The target is MobC from Eubacteriales, a relaxosome protein involved in plasmid mobilization.

Target sequence, possibly a single domain: MYRTKKITVRLTDKEYAKLRKMSETSGLKMEPVIRKLLVGYEIRPRPNATYIKLIKELSAVGNNLNQIAHLANATGKITEDQWKKTHQLLEKIWDFCAYEL

Starting minibinder, 80 residues: MTIKELFDKAMDMSENSDNATEIVNALGIGQAAILLYIAPDKESREKVLKMFEEIKERAIKQGNSTELVEEAIELAKELL

Here is the predicted structure of the unmutated complex.
Amino acid sequence: MYRTKKITVRLTDKEYAKLRKMSETSGLKMEPVIRKLLVGYEIRPRPNATYIKLIKELSAVGNNLNQIAHLANATGKITEDQWKKTHQLLEKIWDFCAYEL
Amino acid sequence: MTIKELFDKAMDMSENSDNATEIVNALGIGQAAILLYIAPDKESREKVLKMFEEIKERAIKQGNSTELVEEAIELAKELL
Repeated sequence: MYRTKKITVRLTDKEYAKLRKMSETSGLKMEPVIRKLLVGYEIRPRPNATYIKLIKELSAVGNNLNQIAHLANATGKITEDQWKKTHQLLEKIWDFCAYEL
Repeated sequence: MTIKELFDKAMDMSENSDNATEIVNALGIGQAAILLYIAPDKESREKVLKMFEEIKERAIKQGNSTELVEEAIELAKELL
């Protein structure tokens, strides 16, 4: 088995102490300890926190629109406050998506 | 048509309509346009297409215009 890839990693004092303790308790040198961690540890992709927040906010807008839709269907009316507030919120969310993303 | 143009048209429609159910439909198109803009994958874009189709069905039952939502459906299908 040929190991041909090399990296250099700088560690904090805390990270180094943890690696050293693992080496001492296992009886392995530090390099074999690192390799065992790579084989046994799974780094999962993080969800995009900004995207999740946007989806939650947009879902809340959708729920409010459904409530307003039921009232509009029953009465033929929507208050100026209801639609203007929703309109302004949608514009604000759009501006955030276009600018921040 | 771009997603921005769709969103802008939906917001204009909500401002210029005096029909309560048409205003709600326009705001819904605007919301779905944002969701289409930020959609990370095909599954998310398919969900948005379904939202536009539901708005279209609602507009038909209400006797409201379907022109903008039909443009939205074509755009969403192109972006799948």

The site lay along the target's helices, from about Tyr51 to Cys97, and was largely nonpolar. The binder met it mainly with its first two helices. All structures and binding outcomes here were predicted by computer, and none was measured.

## Round 1: A20I/L27N

In the binder's second helix, Ala20 touched the target's Ala72, Lys77 and Ile78, while Leu27 lay against Leu65, Trp83, Thr86, His87 and Leu90. With A20I/L27N, computed binding went down sharply, and no reliable complex emerged. Burying a polar amide among greasy side chains was probably costly, though crowding by Ile20 may have contributed.

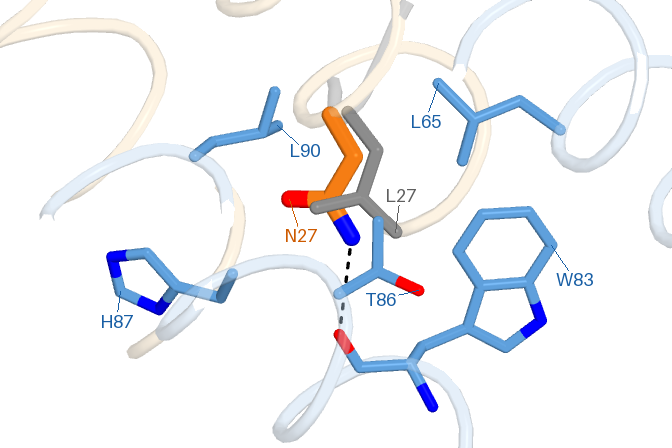
L27N beside the target's Leu65, Trp83 and Leu90, with the old side chain gray, the new one orange and target residues blue. Dashes in these pictures mark polar contacts in a single prediction; only those that persist from model to model count as bonds in the text.

## Round 2: M51K

The binder's Met51, in the third helix, made no lasting contact with the target. Computed binding went up with M51K, making this the best design so far. Lysine made no lasting contact either, so the interface did not explain the gain.

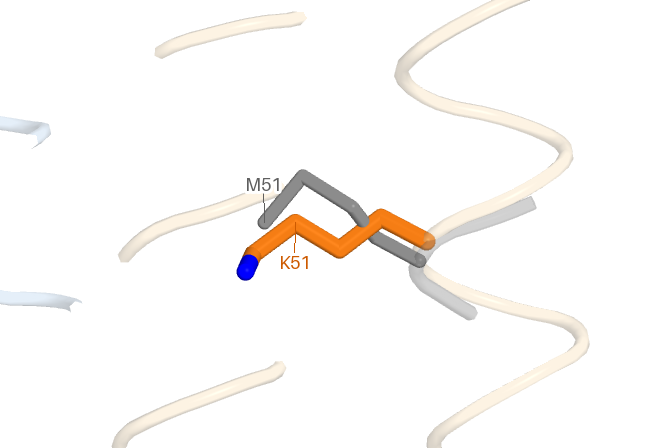
M51K, with no target residue near enough to draw.

## Round 3: L27M/I34W/S44I

Alongside Leu27, this round replaced the binder's Ile34, which rested on the target's Leu58, Leu90, Ile93 and Trp94, and third-helix Ser44, which grazed Tyr51. Computed binding went far down, leaving the binder's placement uncertain. Tryptophan may have been too bulky, but the three replacements could not be separated.

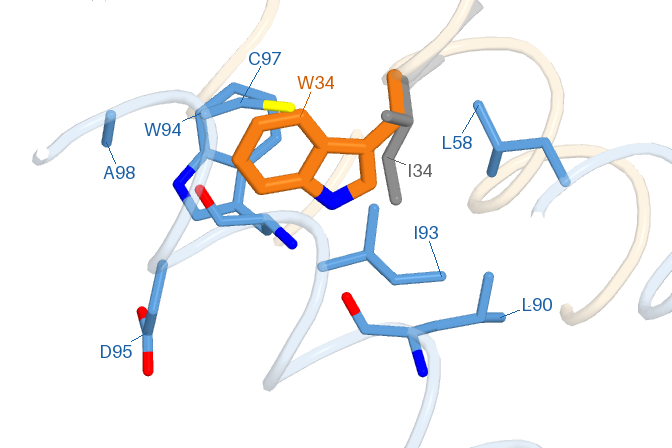
I34W laid onto the earlier design's pose, near the target's Leu58, Leu90, Ile93 and Trp94.

## Round 4: I23T/Y37F/P40E

The binder's Ile23 touched the target's Ile78 and Trp83, Tyr37 met Trp94 and Cys97, and loop residue Pro40 met Tyr51. Computed binding held about level, so the replacements were not kept. Phe37 added the target's Ala98, but Thr23 lost Ile78 and Glu40 only brushed Tyr51. Gains and losses may have cancelled.

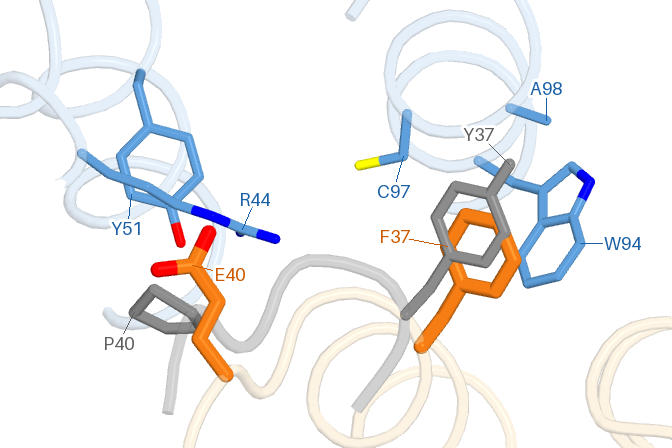
Y37F/P40E with the target's Tyr51, Trp94, Cys97 and Ala98.

## Round 5: E15K/Q31Y

The binder's first-helix Glu15 touched the target's Trp83 and hydrogen-bonded to His87. Its Gln31 bonded to the target's Leu58 backbone and touched Val61 and Leu90. Together the replacements sent computed binding up and were carried forward.

Tyr31 kept the backbone bond and added packing against Leu58, Gly62 and Leu65. Lys15 lost His87, while the binder's Ser14 gained hydrogen bonds to Trp83. Tyrosine plausibly helped by pairing a broad ring with a hydrogen-bonding tip, though it was not tested alone.

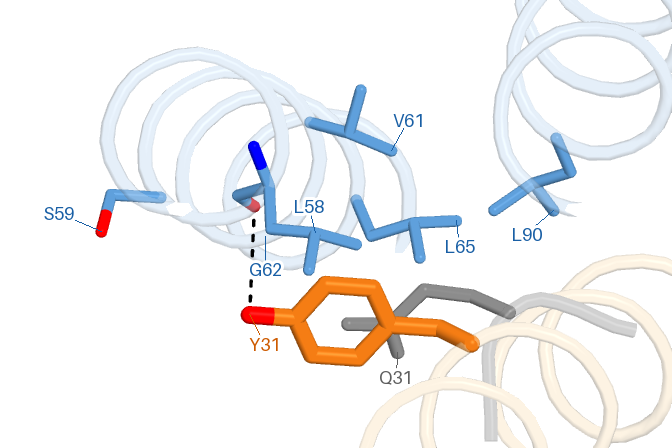
Q31Y among the target's Leu58, Val61, Gly62, Leu65 and Leu90.

## Round 6: Y31V/Y37N/P40D

Here the binder gave up Tyr31's contacts around the target's Leu58, Tyr37's with Trp94 and Cys97, and Pro40's faint one with Arg44. The result was a steep step down in computed binding, with no dependable pose. Removing both rings probably stripped away too much nonpolar surface.

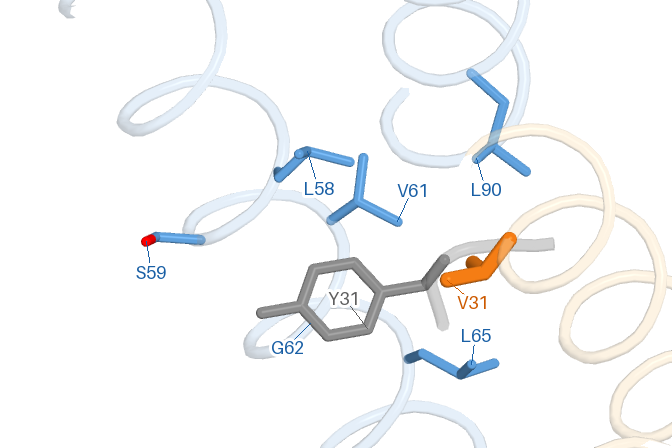
Y31V near the target's Leu58, Val61 and Leu65.

## Round 7: A20R/T21Y/I34E

The binder's Ala20 sat against the target's Lys77 and Ile78, Thr21 against Ala72, and Ile34 against Leu58, Leu90, Ile93 and Trp94. Computed binding went down heavily, and the complex could not be modelled convincingly. A buried charge at 34 was a likely cause, as was arginine crowding a positively charged lysine.

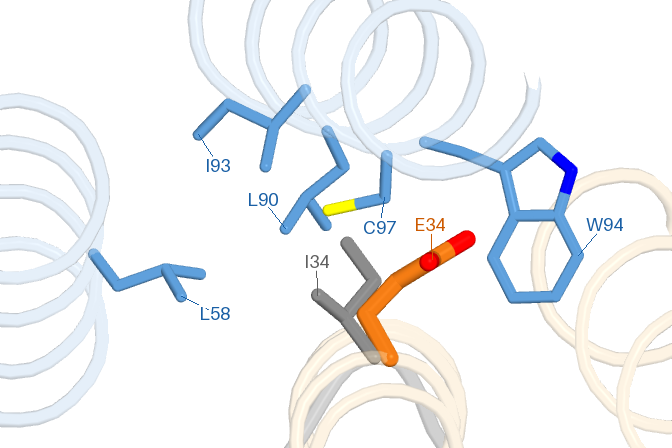
I34E laid onto the earlier design's pose, beside the target's Leu90, Ile93 and Trp94.

## Round 8: G28W/Y37L/P40L

The binder's Gly28, in the second helix, scarcely reached the target's Leu65. Tyr37 still rested on Trp94 and Cys97, and Pro40 skimmed Arg44. Computed binding went up, and this became the best design so far.

Trp28 spread across the target's Gly62, Leu65 and Asn66. Leu37 kept tyrosine's partners and added the target's Leu28, Lys36 and Ala98, while Leu40 only brushed Lys36 and Gly40. Broader packing at 28 and 37 probably helped, in unknown shares.

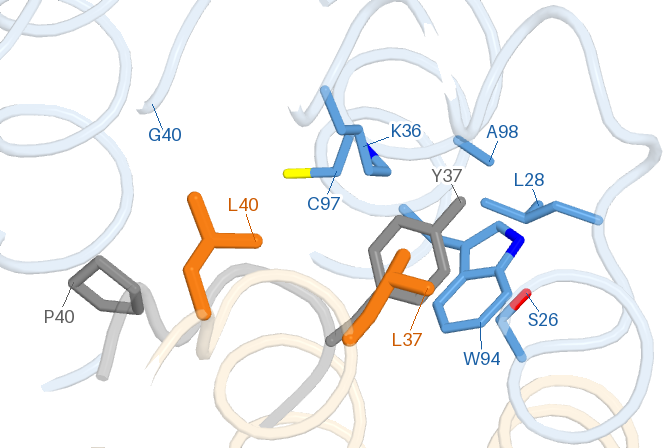
Y37L/P40L with the target's Leu28, Lys36, Gly40, Trp94 and Cys97.

## Round 9: I23S/L37A

The binder's Ile23 now touched the target's Ile78, and Leu37 occupied the patch around Trp94 and Cys97. Shrinking both brought computed binding down. Ser23 traded Ile78 for a hydrogen bond to Trp83, and Ala37 reached only Trp94. The new bond apparently could not repay the lost packing.

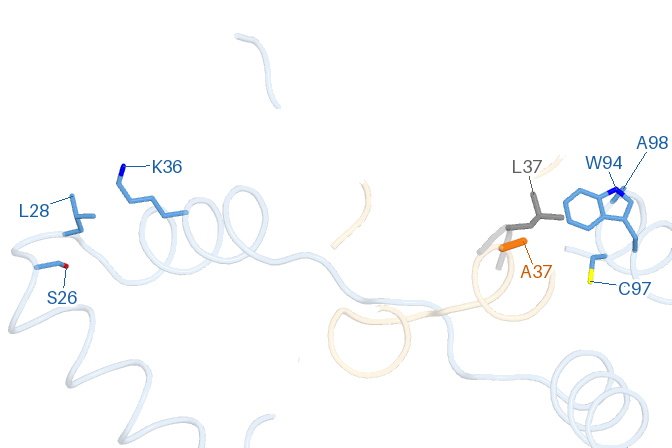
L37A near the target's Leu28, Lys36, Trp94 and Cys97.

## Round 10: L27I

The binder's Leu27 nestled against the target's Leu65, Trp83, Thr86 and Leu90. Swapping it for its isomer drove computed binding far down. Ile27 missed Leu90, and the binder's Ser14 lost its hydrogen bonds to Trp83. Isoleucine is equally greasy but branches nearer the backbone, suggesting that this pocket selected for shape.

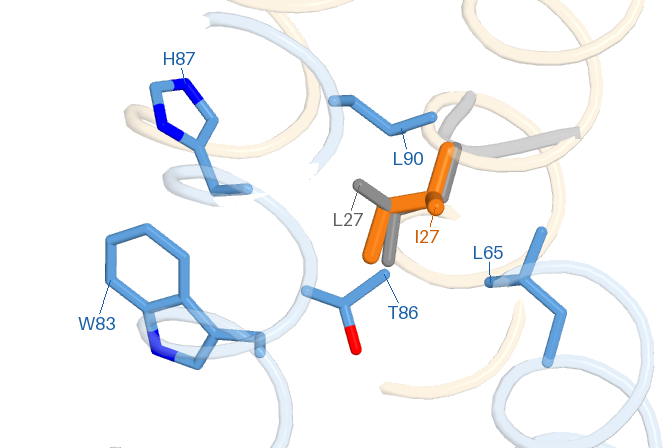
L27I among the target's Leu65, Trp83, Thr86 and Leu90.

## Round 11: I34V

The binder's Ile34 contacted the target's Leu90, Ile93 and Trp94. I34V left computed binding essentially unchanged and was set aside. Valine retained only Trp94, so a smaller nonpolar residue seemed sufficient here.

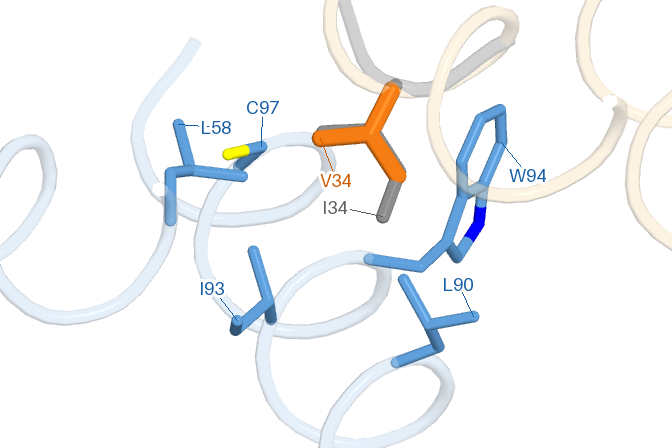
I34V beside the target's Leu90, Ile93 and Trp94.

## Round 12: K4T/L40Y

The binder's first-helix Lys4 touched the target's Trp94 and shared a backbone hydrogen bond with Ser26, while Leu40 grazed Lys36 and Gly40. Computed binding hardly moved, and neither replacement was kept. Thr4 preserved both contacts and added another bond to the Ser26 backbone, and Tyr40 skimmed Gly40 and Tyr51. An extra hydrogen bond may gain little where water competes for it.

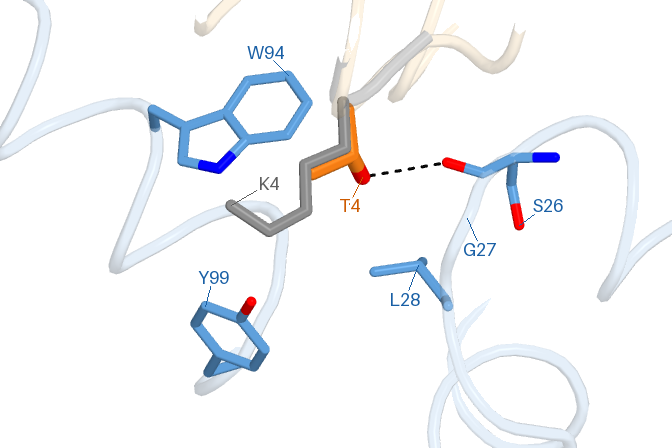
K4T near the target's Ser26, Gly27 and Trp94.

## Round 13: F7N/V24I/I38M

The binder's first-helix Phe7 lay on the target's Leu90, Glu91 and Trp94, Val24 on Ile68 and Ala69, and Ile38 on Cys97. Down went computed binding, by a wide margin. Ile24 added Ile78 and Met38 added Leu54, but Asn7 kept only Trp94, and the binder's Ser14 lost its bonds to Trp83. Losing the ring was the likeliest cause, though crowding at 24 remained possible.

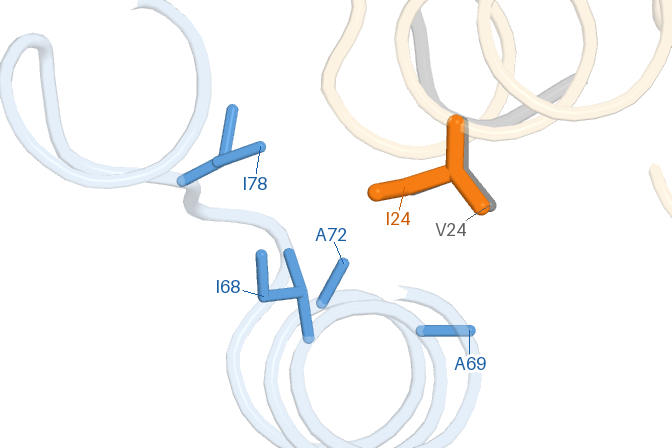
V24I with the target's Ile68, Ala69 and Ile78.

## Round 14: M11R/L37E

The binder's first-helix Met11 touched the target's His87 and Leu90, and Leu37 covered the patch around Trp94 and Cys97. With both made charged, computed binding went down. Arg11 formed a salt bridge with Glu91 but lost Leu90, and Glu37 retained only Trp94. As in round 9, a polar gain apparently failed to offset lost packing.

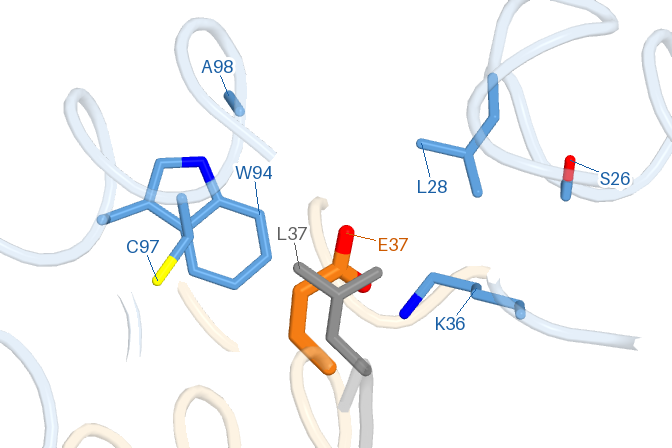
L37E near the target's Leu28, Lys36, Trp94 and Cys97.

## Round 15: T21F

The binder's Thr21 touched only the target's Ala72. T21F made no appreciable difference to computed binding and was not adopted. The ring also reached Asn73, but this polar edge probably offered it little burial.

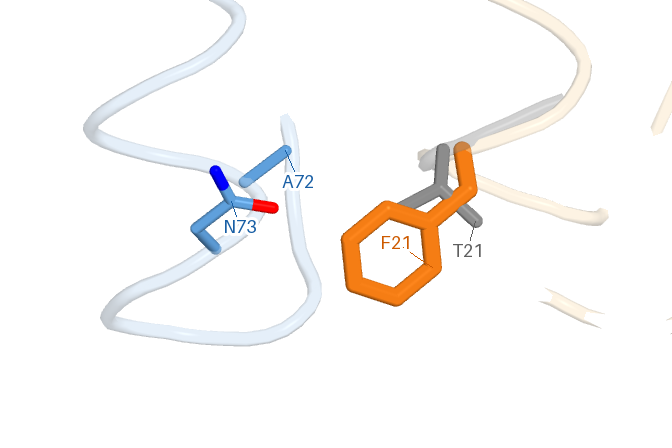
T21F beside the target's Ala72 and Asn73.

## Round 16: I38M

The binder's Ile38, late in the second helix, rested on the target's Cys97. Computed binding stayed about the same with methionine, so isoleucine remained. Met38 additionally reached Tyr51, Leu54 and Leu58, perhaps paying for those contacts with lost flexibility. This made it an unlikely sole cause of round 13's drop.

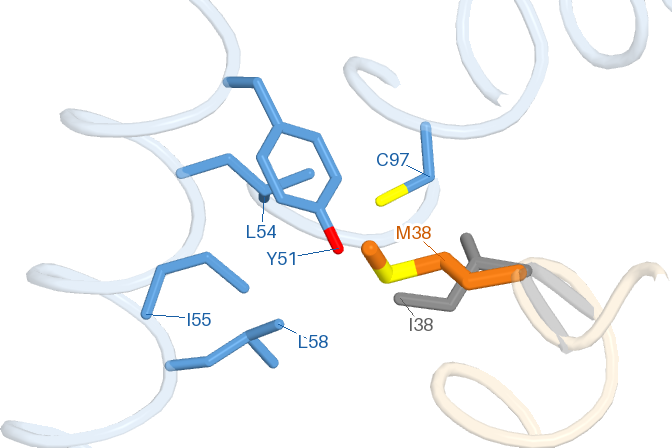
I38M with the target's Tyr51, Leu54, Leu58 and Cys97.

## Round 17: L27V/Y31W

The binder's Leu27 filled the pocket by the target's Trp83 and Leu90, and Tyr31 lay along Leu58, Val61, Gly62, Leu65 and Leu90. Computed binding went down steeply. Trp31 kept the backbone hydrogen bond and most of the packing, whereas Val27 lost Thr86 and Leu90, and the binder's Ser14 again let go of Trp83. The resemblance to round 10 pointed to valine, without clearing tryptophan.

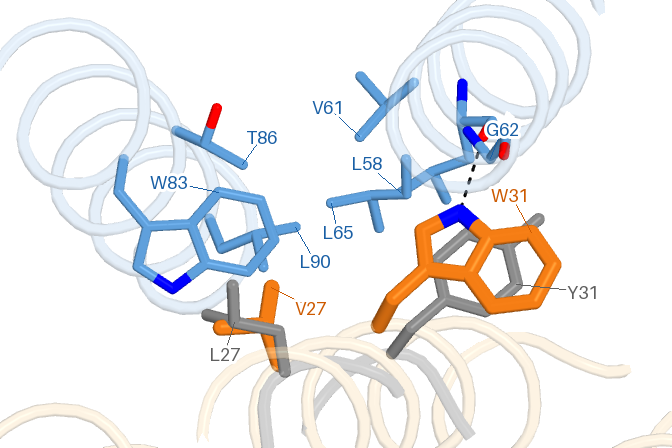
L27V/Y31W among the target's Leu58, Leu65, Trp83 and Leu90.

## The best design

The round 8 design finished best, carrying E15K/G28W/Q31Y/Y37L/P40L/M51K. Its computed binding was far above the starting design's, and its interface was predicted with confidence.

Final sequence: MTIKELFDKAMDMSKNSDNATEIVNALWIGYAAILLLIALDKESREKVLKKFEEIKERAIKQGNSTELVEEAIELAKELL

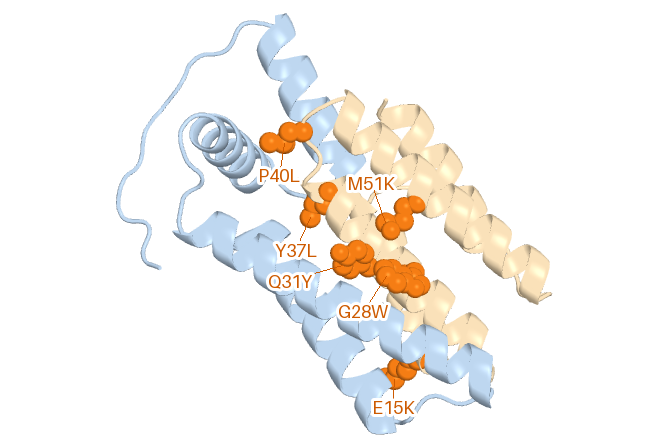
The final complex, with the target pale blue, the binder pale orange and side chains differing from the start as orange spheres.

## What this target wants

The predictions favored close nonpolar packing along the binder's second helix. The clearest preference was leucine at 27, against the target's Leu65, Trp83 and Leu90. Within combined replacements, they also favored tryptophan at 28 over the target's Gly62 and Asn66, tyrosine at 31 bonding to the Leu58 backbone, and leucine at 37 by Trp94 and Cys97. Position 34 accepted isoleucine or valine. On the binder's first helix, Phe7, Met11 and Ser14's bonds to the target's Trp83 appeared worth keeping, while positions 4, 21, 38 and 40 seemed tolerant.

The predictions disfavored isoleucine at 27 and, less certainly, any other replacement there. Also suspect were bulk at 20, bulk or charge at 34, small or polar residues at 37, and trading nonpolar packing for a hydrogen bond or salt bridge.